Researcher: This site on a DUF2141 domain-containing protein from Aliiroseovarius mixes greasy side chains with charged ones, so a binder has to cover the former while accommodating the latter.

The target is: MKSIVFSTLLASSLATPAVAETLICTFDVTERHRDWVPAQITLIRDRDYGRDKVSAEIFRKSGKPFIPAKLMLSTDERIRFGFQNIDPSVTNAGGYARRDVGSARYSLTIYSDERPALLKATTKPETLGWSNLKVRFKGECKKK

The starting nanobody, numbered sequentially rather than by an antibody scheme, is: EVQLVESGGGLVQAGGSLRLSCVASGIIVGTSLLAWYRQPPGNERDWVATIVSDVTFYADSVKGRFTVSRDNAKNTLYLQMNSLEPEDTATYYCWDEFRQIWGQGTLVTVSS

Modeller: All structures and outcomes here are computed, with no measurement behind them. Each round mutates the template, the best nanobody so far.

Researcher: Which way do F57I and E97F together shift predicted affinity?

Modeller: Sharply downward, with no reliable pose. In the template, CDR2's Phe57 rests on target Thr42 and Arg60, while CDR3's Glu97 touches target Phe66 and forms a salt bridge with Lys53. Losing either the ring or the charge could be responsible.

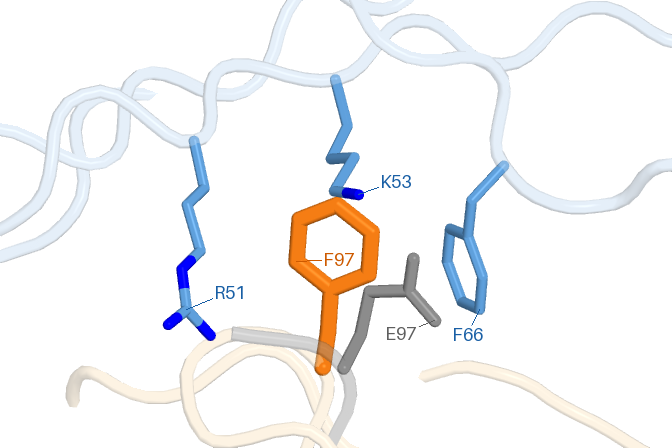
E97F overlaid on the template's pose near target Lys53 and Phe66, with the old side chain gray, the new orange and target residues blue. These views use one predicted model apiece and draw its polar contacts as dashes; the text counts only contacts that most of the models share.

Researcher: Would L33A be expected to hold the target more firmly?

Modeller: No, far less firmly. Leu33 in CDR1 lies against target Ile44, Lys53 and Phe66. Alanine is probably too short to fill that space, and no convincing complex forms.

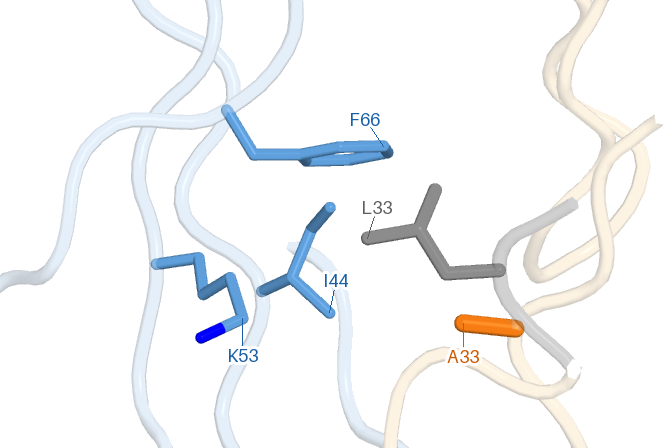
L33A beside target Ile44, Lys53 and Phe66.

Researcher: How does T31R with E97Y compare with the template?

Modeller: It falls far short, with no dependable predicted pose. CDR1's Thr31 touches target Val19, and tyrosine removes Glu97's charge pairing with target Lys53. I suspect the salt bridge, but neither mutation is isolated.

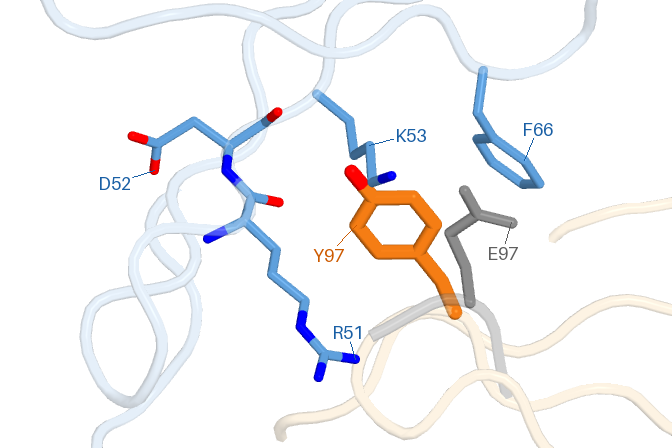
E97Y overlaid on the template's pose near target Lys53 and Phe66.

Researcher: Would skipping F98Y mean missing a better binder?

Modeller: No, predicted binding declines steeply. CDR3's Phe98 nestles among target Ala20, Ile44, Asp46 and Arg51, with a backbone hydrogen bond to Arg51. The added hydroxyl may not fit there, though the pose is too uncertain to tell.

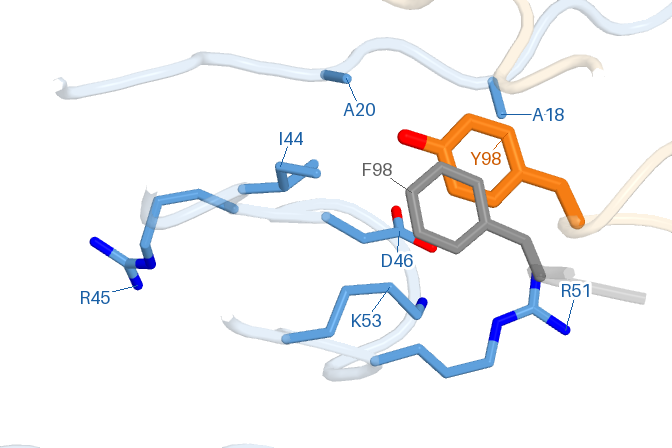
F98Y among target Ala20, Ile44, Asp46 and Arg51.

Researcher: Does F98M gain or lose predicted affinity?

Modeller: It loses heavily, and no trustworthy pose remains. Methionine is hydrophobic but flexible, which suggests this pocket needs a flat ring as well as a greasy surface.

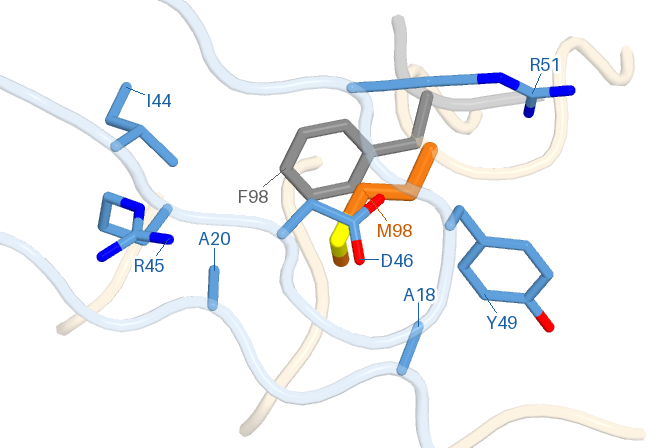
F98M near target Ile44, Asp46 and Arg51.

Researcher: Which way does F98D move predicted affinity?

Modeller: Far downward, again without a credible pose. Aspartate might pair with target Arg51, but it gives up the ring and would put negative charge beside target Asp46.

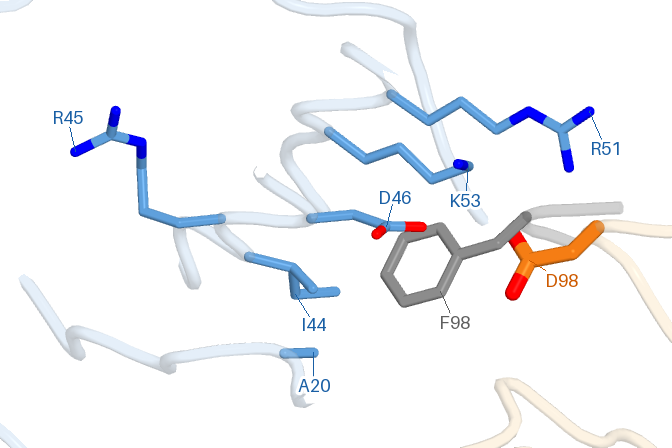
F98D near target Asp46, Arg51 and Lys53.

Researcher: Would T31Y tighten the modelled grip?

Modeller: Yes, it is predicted to hold more firmly. Threonine touches only target Val19, whereas tyrosine covers Ala18 too. The broader ring plausibly buries more of this nonpolar loop. Tyr31 joins the template.

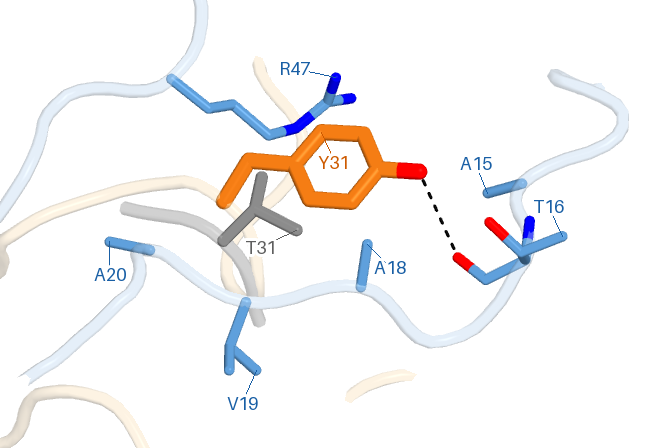
T31Y by target Ala18 and Val19, with the old binder overlaid on the new pose.

Researcher: How does D54T compare?

Modeller: It outperforms the template in prediction and is kept. CDR2's Asp54 has no lasting target contact, and threonine only grazes target Lys144. The benefit may be indirect: binder Ser53 switches its hydrogen bond from target Thr22 to the Lys144 backbone, and binder Val55 reaches target Ile24.

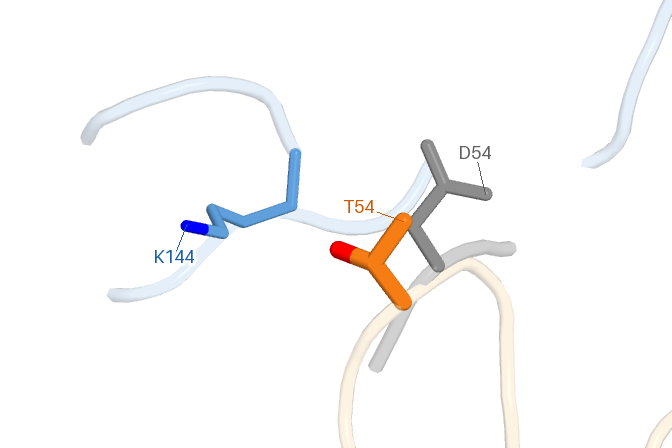
D54T beside target Lys144.

Researcher: Would omitting L33F with R99W cost us a better binder?

Modeller: No, predicted binding collapses, leaving no reliable pose. Phenylalanine may crowd Leu33's spot by target Ile44 and Phe66. Tryptophan removes the like-charge encounter between CDR3's Arg99 and target Arg51, but adds bulk. Their effects cannot be separated.

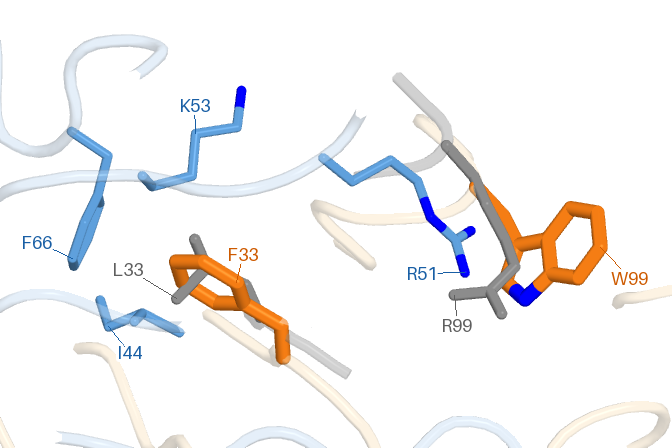
L33F and R99W with target Ile44, Arg51, Lys53 and Phe66.

Researcher: Is T50F with E97K a predicted gain or loss?

Modeller: A large loss, with no convincing pose. CDR2's Thr50 already touches target Phe66, so a ring may clash there. Lysine also turns Glu97's attraction to target Lys53 into likely repulsion. Either could suffice.

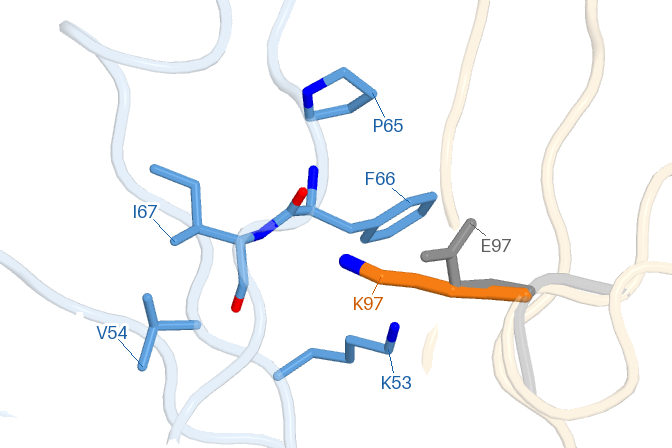
E97K overlaid on the template's pose near target Lys53 and Phe66.

Researcher: Where do L33W and V52A together send predicted affinity?

Modeller: Steeply down, with the pose unresolved. Binder Leu33 and CDR2's Val52 both contact target Ile44. Tryptophan may overfill one spot while alanine underfills the other.

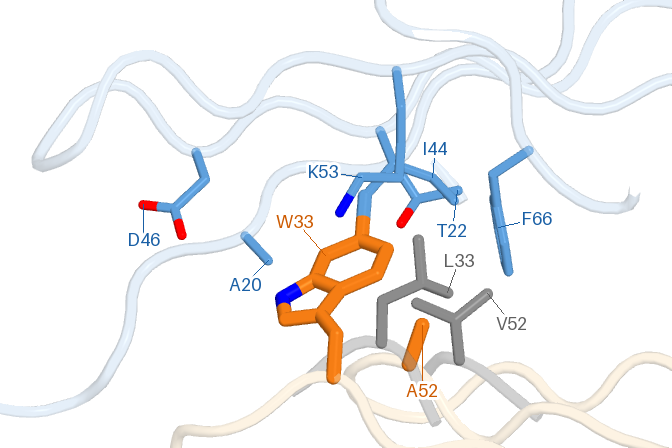
L33W and V52A around target Ile44 and Phe66.

Researcher: Would Y31R with S53T be expected to bind more firmly?

Modeller: No, less firmly. Tyr31 here touches target Val19; arginine covers Ala18 and Val19, with a backbone-to-backbone hydrogen bond to Ala20. Thr53 contacts target Ala20 and Thr22, hydrogen bonding to Thr22 instead of the Lys144 backbone, and binder Val55 trades target Ile24 for Thr22. These contacts do not clearly explain the decline.

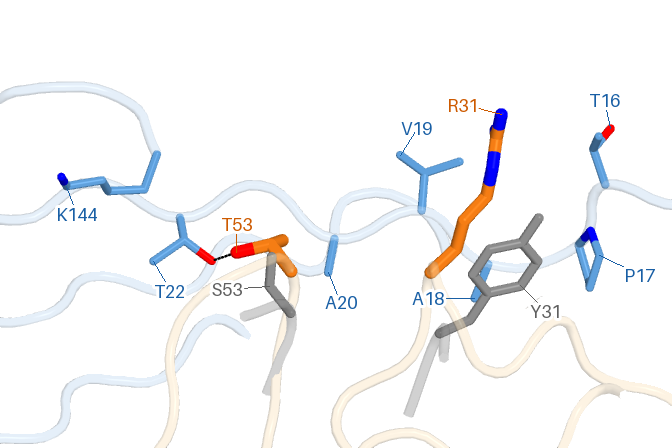
Y31R and S53T near target Val19, Ala20, Thr22 and Lys144.

Researcher: How does F98H measure up?

Modeller: It falls short in prediction, though it keeps a pose. Histidine retains the backbone bond to target Arg51, hydrogen bonds to Asp46 and touches Tyr49, but loses Phe98's packing against Arg51 and Lys53. The binder shifts, pulling Leu33 off target Ile44, Lys53 and Phe66. A polar ring seems only a partial substitute.

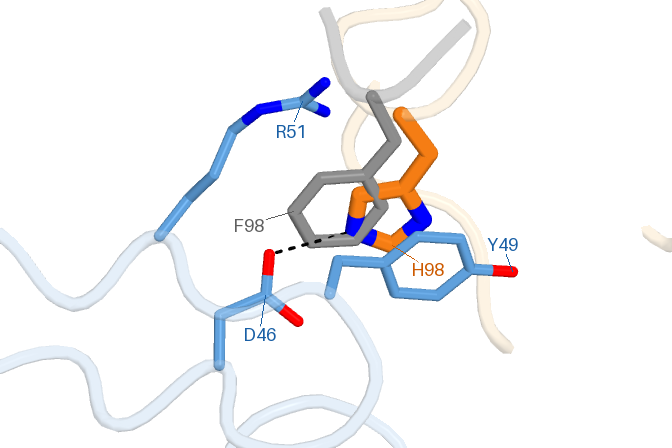
F98H by target Asp46, Tyr49 and Arg51, with the old binder overlaid on the new pose.

Researcher: Would passing over T54S with R99P forfeit a better binder?

Modeller: No, predicted binding drops sharply and no dependable pose emerges. Serine trims a residue that only brushes target Lys144. Proline removes the charge near target Arg51 but could distort the backbone beside binder Phe98. That seems the likelier cause, though it is not isolated.

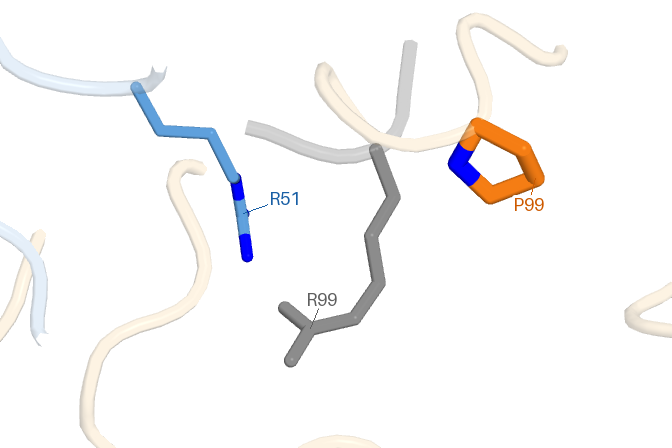
R99P near target Arg51.

Researcher: Does L33M gain or lose?

Modeller: Neither; predicted affinity is about the same, so leucine stays. Methionine touches the same target Ile44, Lys53 and Phe66, while nearby contacts reshuffle. A medium-sized, nonpolar side chain appears sufficient.

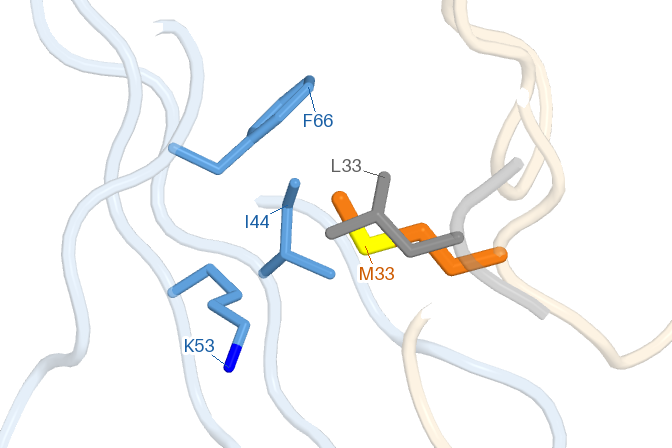
L33M against target Ile44, Lys53 and Phe66.

Researcher: Which way does Q100R shift predicted affinity?

Modeller: Downward. Neither glutamine nor arginine at this CDR3 position makes steady contact. Binder Val55 leaves target Ile24, but Phe98 gains target Ala20 and Arg99 moves clear of target Arg51, so the contacts offer no clear explanation.

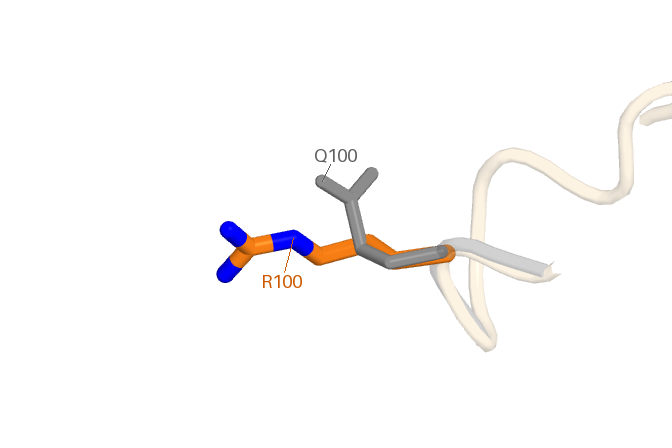
Q100R, with the old binder overlaid on the new pose and no target residue close enough to draw.

Researcher: Would T50A with S53W hold on more firmly?

Modeller: Yes, more firmly in prediction, and both are kept. Ala50 still touches target Phe66. Trp53 preserves serine's hydrogen bond to the target Lys144 backbone and adds packing on Val19. Binder Phe57 gains target Ile44 and Ser55, while Leu33 loses Ile44 and Lys53. Better coverage of Val19 may help, but neither mutation can take sole credit.

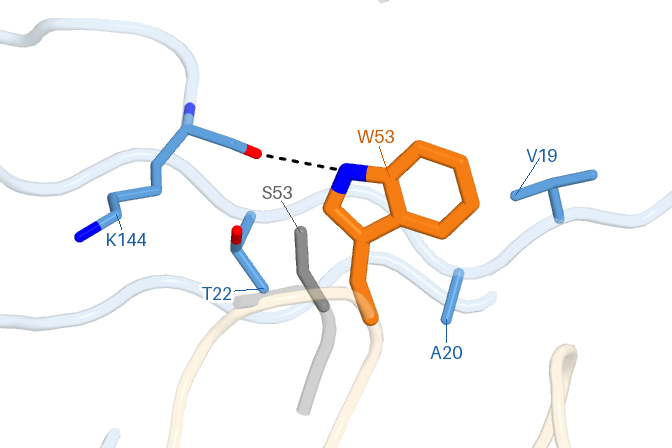
S53W near target Val19, Ala20, Thr22 and Lys144.

Researcher: Which design is best overall?

Modeller: The one with T31Y, T50A, S53W and D54T, predicted to be far better than the start, with a confidently modelled interface: EVQLVESGGGLVQAGGSLRLSCVASGIIVGYSLLAWYRQPPGNERDWVAAIVWTVTFYADSVKGRFTVSRDNAKNTLYLQMNSLEPEDTATYYCWDEFRQIWGQGTLVTVSS

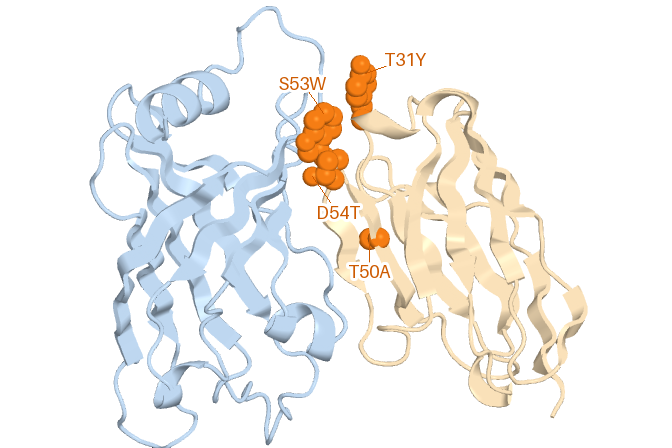
The final complex, target pale blue and binder pale orange, with side chains that differ from the start as orange spheres.

Researcher: What does this target want from a binder?

Modeller: The predictions favor phenylalanine at binder position 98, against target Ile44, Asp46 and Arg51, and leucine or methionine at 33, beside target Phe66. They favor tyrosine at 31 over the target's Ala18 and Val19, threonine over aspartate at 54, and, as a pair, a small residue at 50 with tryptophan at 53.

The modelled interface also rests on binder Val52 and Phe57 against target Ile44, framework Trp47 against target Arg60 and Pro65, and salt bridges from binder Glu97 and Asp60 to target Lys53 and Lys61, though none of these is tested alone.

The predictions argue against replacing Phe98, shrinking Leu33 to alanine or putting arginine at 100. Less certainly, since they come only in pairs, they disfavor aromatic rings at 33 or 50, proline at 99 and losing the negative charge at 97.